The binder covers a mixed surface on its target, a bacterial DUF7660 domain-containing protein: a tyrosine-bearing loop, a spread of acidic side chains, a hydrophobic patch on the helices and the very end of the chain. The binder is a nanobody of 124 residues.

Target sequence: MKLHDLLESVTDEQSFLAFVEALREDREIDATAEKASPSSPYGPTQGGWENVTIESFLESACSWAEDTGFGESQNLSDASPWRKFATFLYLGKIYE

Starting binder: QVQLVESGGGLVQAGDSLRLACAASGITSSIGAMGWFRQAPGKEREYIARINGSGSRTYYADSVKGRYTISRDNAKNTAYLQMNSLKPEDTANYYCAARIRRRSPFEEESKTYWGQGTQVTVSS

Computed backbone of the complex, before any changes:
Amino acid sequence: MKLHDLLESVTDEQSFLAFVEALREDREIDATAEKASPSSPYGPTQGGWENVTIESFLESACSWAEDTGFGESQNLSDASPWRKFATFLYLGKIYE
Amino acid sequence: QVQLVESGGGLVQAGDSLRLACAASGITSSIGAMGWFRQAPGKEREYIARINGSGSRTYYADSVKGRYTISRDNAKNTAYLQMNSLKPEDTANYYCAARIRRRSPFEEESKTYWGQGTQVTVSS
């Protein structure tokens, strides 16, 4: 299961919820791997998570939205709201 | 490309303060997290501090917590490390690091850019 493939498939409520479930699972897998072999505190975790608290995840997603015009600068202006919201959440994982 | 240049190092006495600066140039709009590391002779490079892209969150290694403060001025593309209550154990070459932020899910994971370092020597 590839998270970015699911993201590309988001077009409606059903595919959005499937993506969110995959994101949750991705976080659980990452947390387990980090418990076994912790990564450097400077970089992301083994699974690519930059933000590992609810607060930092939400703050980073909002910062991305502010910085990019909710993805306008990344060619998301015409994407469905479902795709935009899924991208917003994914950026909560990776944005710093 | 991003280039990082550290400054502000020097010889000081125990108890003194020193402020390091790291000026970034090049494609600086893409810079996310910035950080400081240090390396004493014969030791591995040690993480010191990290600041996120907006400057809203800072993180510190236990060895310097309470004594060092990281900050950034994004208008100048510069990060700072304020070092207070310096000890001889803080003697090291101090390196600035910067990571490129990802603005889309499909960008490759960012690489870390490193400066050349600035020497801090704390005499007893």

Every structure and every effect on binding described here comes from computation, not experiment. Both chains are numbered sequentially, without antibody numbering.

At the start, the binder's framework residues F37 and Y47 rest against the target's Y42, while its R50 and R99 pair with the target's E50 and E96. Of the binder's three variable loops, CDR1 touches the target's terminal E96, CDR2 meets the helix carrying E59, and CDR3 reaches the hydrophobic patch. Each round makes one or more swaps in the parent, the best design so far.

Do A to G at position 98 and S to K at position 104, both in CDR3, improve or worsen predicted binding? Neither; the pair looks neutral. The binder's A98 only brushes the target's Y42, so glycine gives up little. Its S104 sits loosely near the target's Q74, L91 and I94, and the longer lysine settles against Q74 with no evident net benefit. The starting design remains the parent.

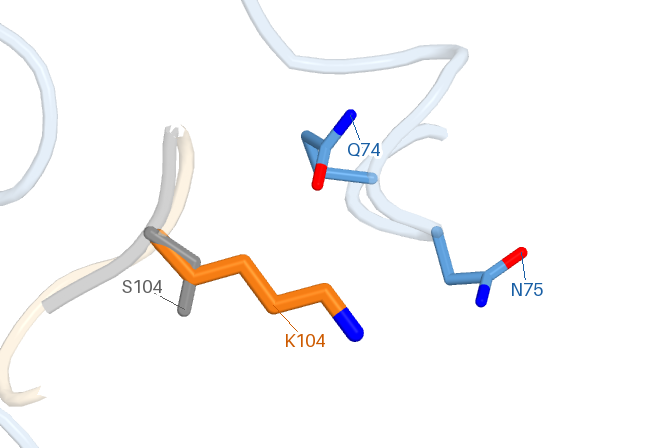
S to K at position 104 beside the target's Q74 and N75, with the old side chain gray, the new one orange and target residues blue. In every panel, a dashed line is a polar contact in that particular model; a bond that most other predictions lack is treated as absent in the text.

Are N to F at position 52 and R to G at position 57 a gain, a loss or neutral? A predicted loss. In CDR2, R57 forms a salt bridge with the target's E59 and hydrogen bonds with its N51 and S60. Glycine has no side chain to do either. Phenylalanine adds packing against the target's N51, apparently too little to compensate, though the two effects cannot be separated.

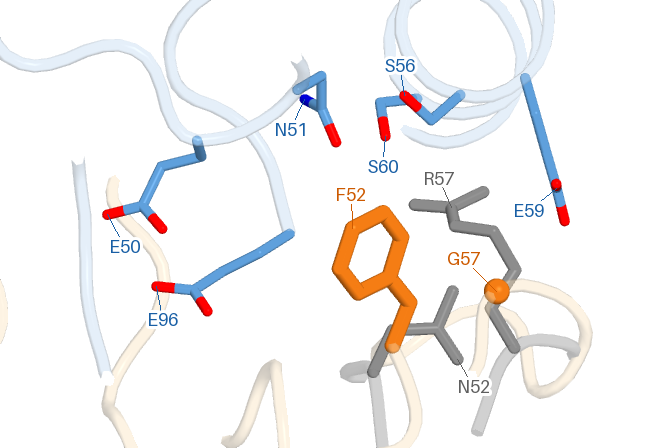
R to G at position 57 and N to F at position 52, with the target's N51, S56, E59 and S60.

With G to W at position 32 and R to N at position 101, does the binder hold more tightly or more loosely than the parent? Far more loosely, by prediction. No reliable bound arrangement emerges. In the parent, CDR3's R101 pairs with the target's D67, and both hydrogen-bonds to and lies against its Y95. Asparagine is shorter and uncharged, while tryptophan may crowd CDR1 near the target's E96. Either could be responsible.

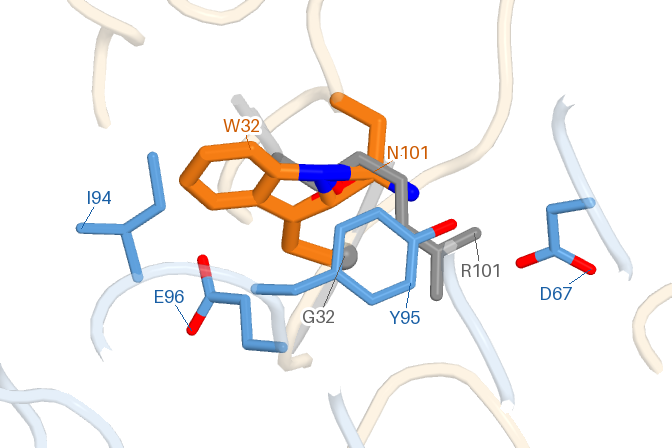
R to N at position 101 and G to W at position 32, laid onto the parent's pose near the target's D67, Y95 and E96.

Does R to L at position 101, on its own, improve or worsen binding? It greatly worsens predicted binding, and again the model finds no dependable placement. Leucine could offer greasy contact to the target's Y95, but neither a hydrogen bond nor a charge for its D67. This single swap suggests that the arginine is an anchor.

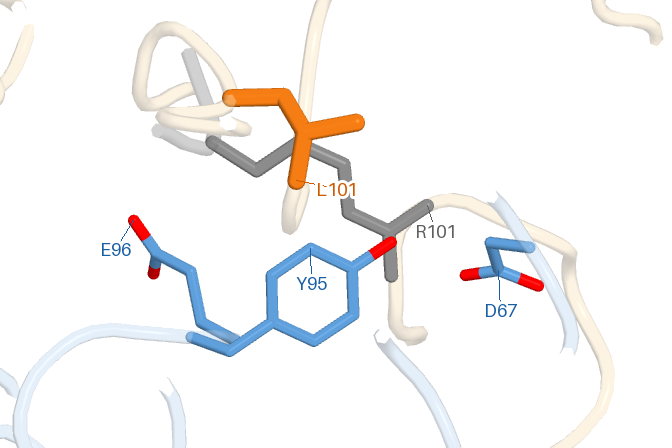
R to L at position 101, with the target's D67, Y95 and E96.

Would you call R to N at position 50 with R to L at position 99 a gain, a loss or neutral? A large predicted loss, with no trustworthy complex to inspect. These arginines, from CDR2 and CDR3, both lie against the target's Y42 and pair with its E50 and E96. Removing both probably leaves those acids without a countercharge, but says little about either arginine individually.

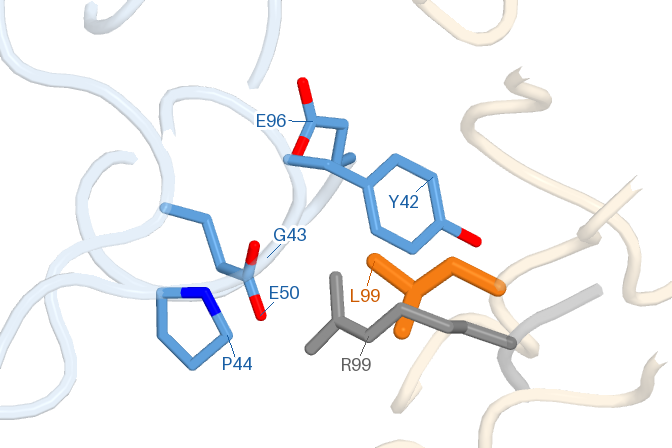
R to L at position 99, with the target's Y42, E50 and E96.

Does S to R at position 54 make the binder hold more tightly or more loosely? More tightly, the model predicts. This CDR2 serine only grazes the target's E96. Arginine extends to the helix, where it packs against and hydrogen-bonds to the target's S63 and forms a salt bridge with E66. The extra reach seems to put a nearly idle position to work. This variant becomes the parent.

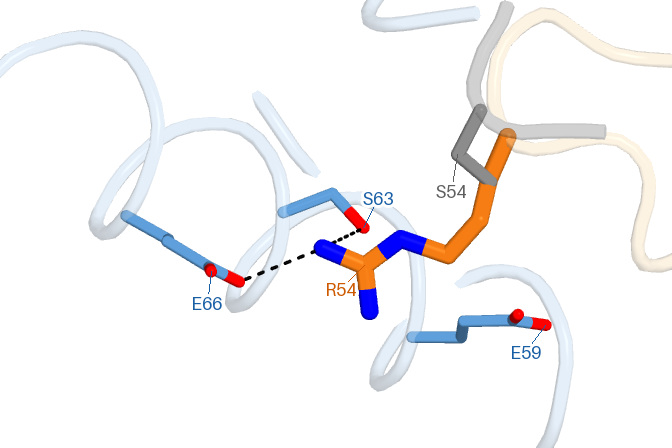
S to R at position 54, with the target's E59, S63 and E66.

Can you tell whether T to Y at position 112 improves or worsens binding? It is predicted to worsen it. Both side chains at this CDR3 position make only glancing contact with the target's Y42. However, the binder's F37 and Y47 lose their packing on the target's Y42 and P41, respectively. The larger ring may disturb how that loop sits, despite a new hydrogen bond from the backbone of the binder's A61.

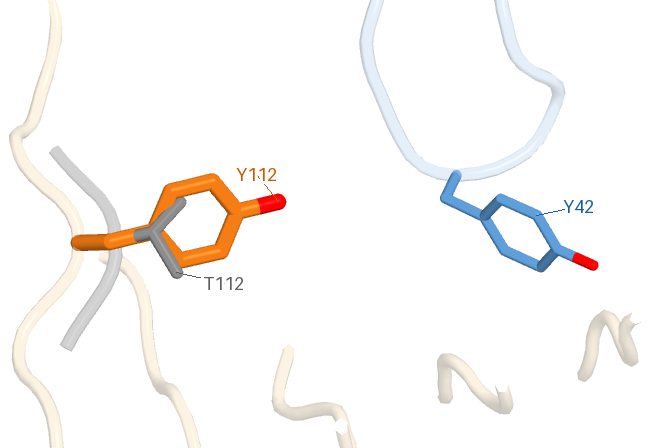
T to Y at position 112, beside the target's Y42.

How would you label A to D at position 98 with R to K at position 101: gain, loss or neutral? A large computed loss. Lysine keeps the links to the target's D67 and Y95, although packing on E96 goes. In this parent, the backbone of A98 hydrogen-bonds to the target's Y42; with aspartate, that bond and the neighboring A97's packing disappear. An added acid may suit this acidic surface poorly, but neither swap is isolated.

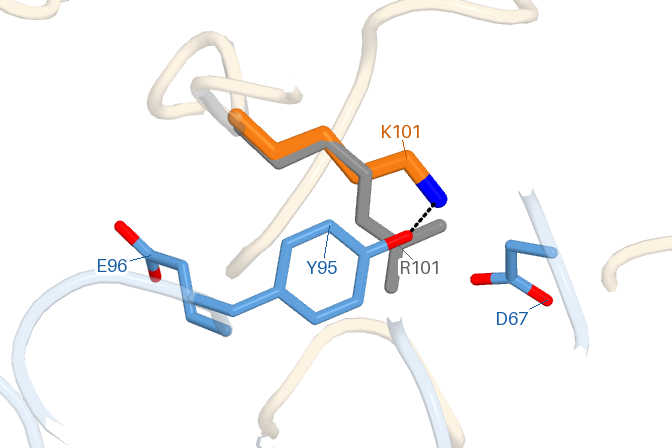
R to K at position 101, with the target's D67, Y95 and E96.

Is binding tighter or looser with R to K at position 54 and R to S at position 99? Looser, according to the model. Lysine retains the charge but only skims the target's S63 and E66. Serine hydrogen-bonds to the target's E96, yet gives up the salt bridges to E50 and E96 and the packing on Y42. Contacts thin out at both sites, so the blame may be shared.

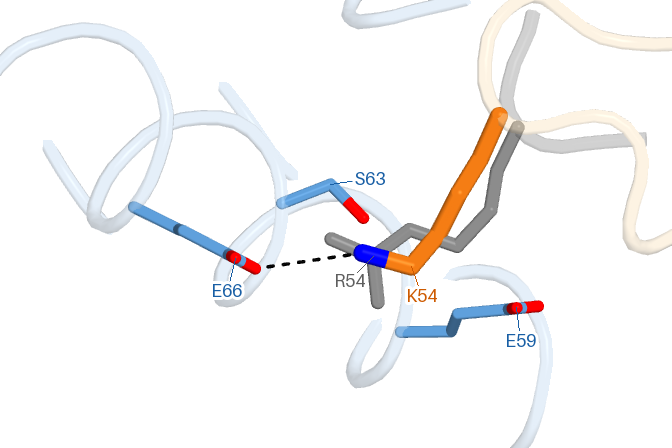
R to K at position 54, with the target's E59, S63 and E66.

Do R to K at position 50 and I to L at position 100 improve or worsen binding? They improve predicted binding. Lysine still packs on the target's Y42 and bonds to its backbone, but drops the salt bridges to E50 and E96. The binder's R99 gains a hydrogen bond to that same backbone, while CDR3's leucine, like the isoleucine before it, hardly meets the target. The contacts do not clearly explain the gain. Both swaps enter the parent.

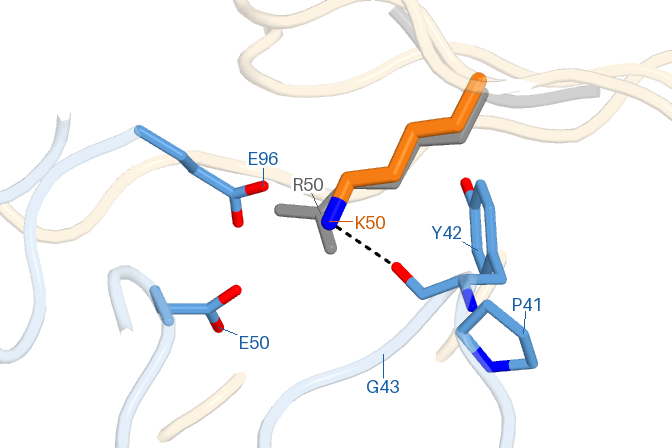
R to K at position 50, with the target's P41, Y42, E50 and E96.

Is G to F at position 53 a gain, a loss or neutral? A large predicted loss. This CDR2 glycine makes a backbone-to-backbone hydrogen bond with the target's E96. Phenylalanine packs against E96 but loses that bond, and the binder's R103 shifts away from the target's W64 and T68. The ring probably prevents the close approach that the backbone bond needs.

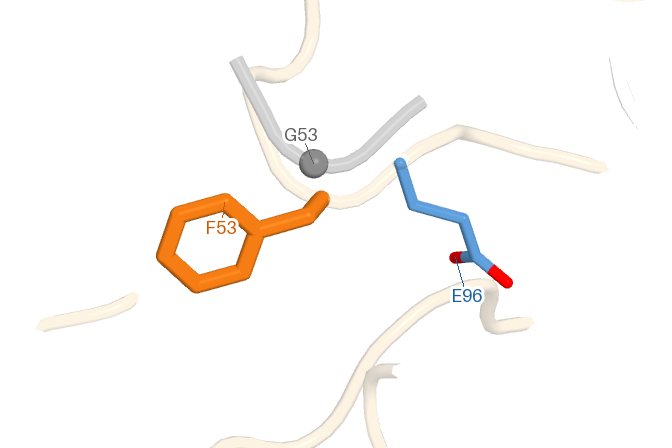
G to F at position 53, beside the target's E96.

Would G to A at position 53 with R to N at position 102 bind more tightly or more loosely than the parent? Much more loosely, in the prediction. With alanine, the backbone bond to the target's E96 is again missing. In CDR3, asparagine loses the packing that arginine's long side chain makes on the target's I94. Either loss could matter, so this round cannot show that position 53 must be glycine.

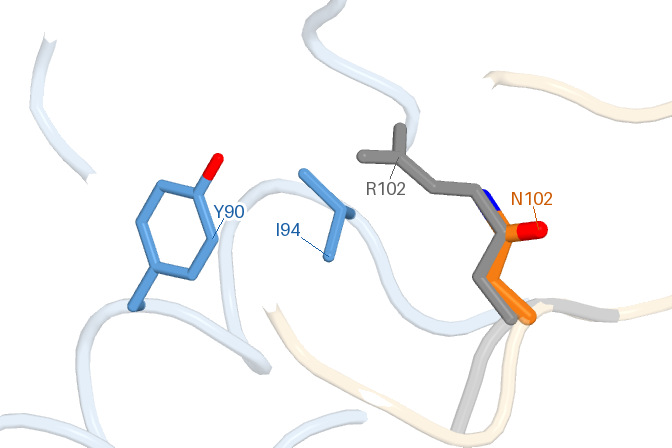
R to N at position 102, with the target's Y90 and I94.

Is binding improved or worsened by N to D at position 52 and R to L at position 57? Greatly worsened, the model says. Leucine keeps contact with the target's S56 but loses the salt bridge to E59 and a hydrogen bond to the backbone of E55. Aspartate places a negative charge near the target's E96, which may add repulsion. Both replacements of the binder's R57 fare poorly, though each comes with a swap at position 52.

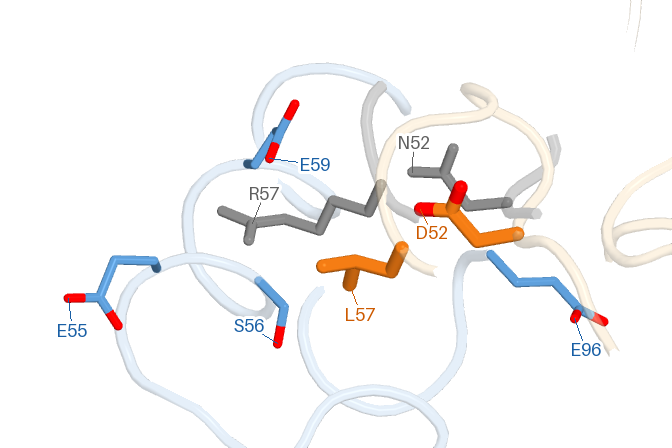
R to L at position 57 and N to D at position 52, with the target's E55, S56, E59 and E96.

Where does R to H at position 54 fall: gain, loss or neutral? Neutral, as computed. In this parent, the arginine pairs with both E66 and D67 of the target. Histidine gives up those salt bridges but still packs on the target's S63 and hydrogen-bonds to D67. Fitting against the helix with a polar contact may therefore matter more here than a full charge. The parent keeps arginine.

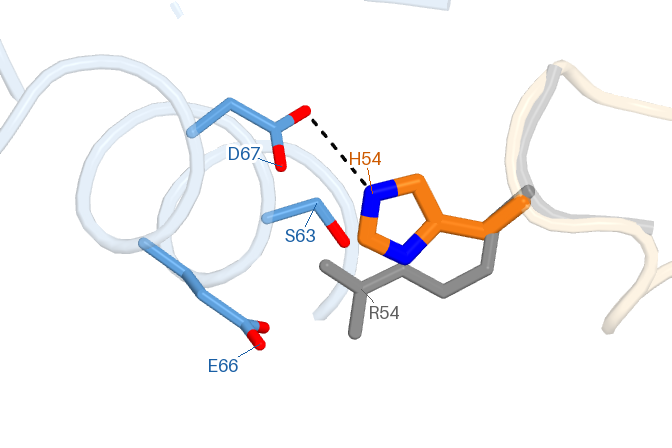
R to H at position 54, with the target's S63, E66 and D67.

Does the binder hold more tightly or more loosely with R to Y at position 54 and R to Y at position 101? Far more loosely, by prediction. The tyrosine at 54 makes little contact with the helix. The one at 101 packs on the target's Y95 and E96 but cannot form the salt bridge to D67. Neither residue now engages the target's E66 or D67, a plausible cause of the drop.

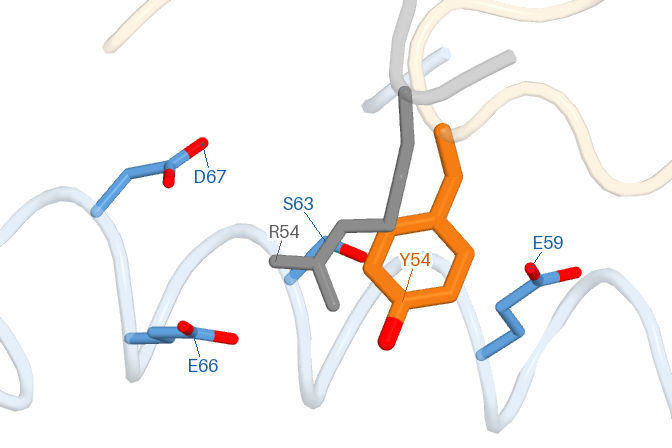
R to Y at position 54, with the target's E59, S63, E66 and D67.

Do A to T at position 33 and G to S at position 53 improve or worsen binding? They are predicted to improve it. Both positions keep their backbone hydrogen bonds to the target's E96, and each new hydroxyl adds a hydrogen bond to that residue. The threonine, in CDR1, also packs on the target's Y42. Small polar side chains seem to suit this spot, where alanine and phenylalanine at 53 offer no hydroxyl. The credit belongs to the pair, and both swaps join the parent.

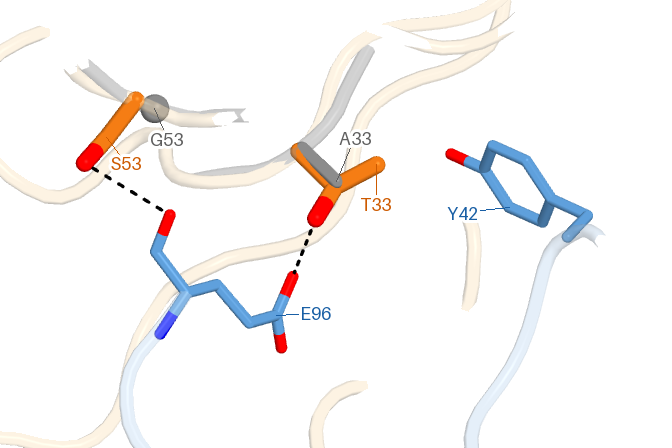
A to T at position 33 and G to S at position 53, with the target's Y42 and E96.

Would you label A to W at position 97 with P to M at position 105 a gain, a loss or neutral? A large modelled loss. CDR3's P105 nestles against the target's L7, T87, Y90 and L91; the more flexible methionine keeps only L7 and Y90. Tryptophan still touches the target's Y42, but the binder's T33, K50 and A98 lose contacts with it. Crowding at one site and a poorer fit at the other could both contribute.

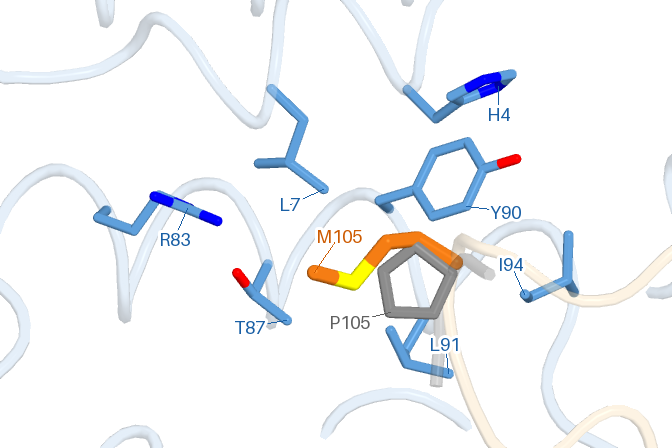
P to M at position 105, with the target's L7, T87, Y90 and L91.

Is the hold tighter or looser with G to L at position 32 and T to R at position 112? Much looser, the model predicts. Leucine finds no lasting contact, and the adjacent T33 loses its backbone bond to the target's E96. In this parent T112 packs on the target's Y42, whereas arginine only brushes G43 and P44. Added bulk at either position may unseat its neighbors.

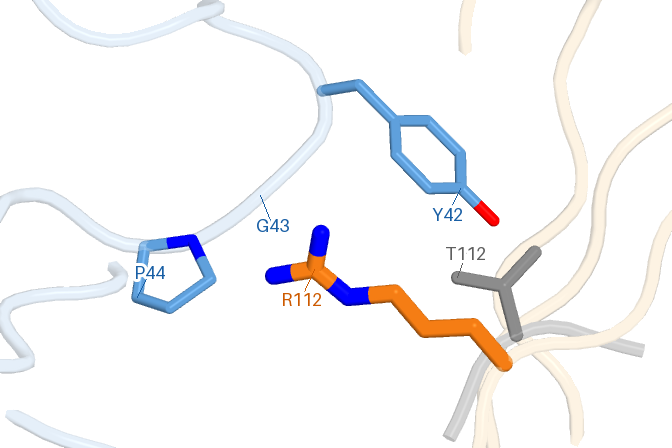
T to R at position 112, with the target's Y42, G43 and P44.

The best design overall carries A to T at position 33, R to K at position 50, G to S at position 53, S to R at position 54 and I to L at position 100. Its predicted binding is far better than the starting design's, and its interface is modelled with confidence.

Final binder: QVQLVESGGGLVQAGDSLRLACAASGITSSIGTMGWFRQAPGKEREYIAKINSRGSRTYYADSVKGRYTISRDNAKNTAYLQMNSLKPEDTANYYCAARLRRRSPFEEESKTYWGQGTQVTVSS

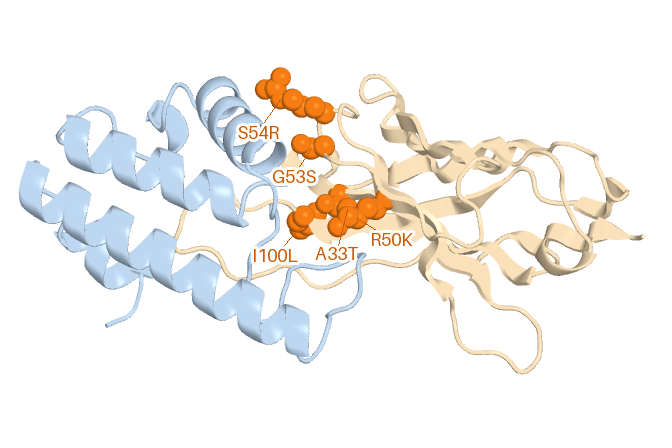
The whole final complex, with the target pale blue, the binder pale orange and the side chains that differ from the start as orange spheres.

The predictions favor a binder that closely surrounds the target's Y42 and E96. That means aromatic F37 and Y47 in the framework, compact residues at binder positions 97, 98 and 112, and small hydroxyl-bearing residues at 33 and 53 that preserve the backbone bonds to E96. Lysine serves at position 50.

For the target's acids, the predictions favor arginine at binder position 101, facing D67, and, on evidence from paired swaps only, at 99 facing E50 and E96 and at 57 facing E59. Position 54 takes arginine or histidine against the target's S63. The binder's R102 and P105 cover the hydrophobic patch in the best design, though neither is tested alone.

They disfavor bulk at binder positions 53 and 112, and possibly at 32 and 97. New acids at 52 or 98 appear only in designs that fare poorly, and no tested replacement for the binder's R101, even lysine, appears in a design that matches its parent.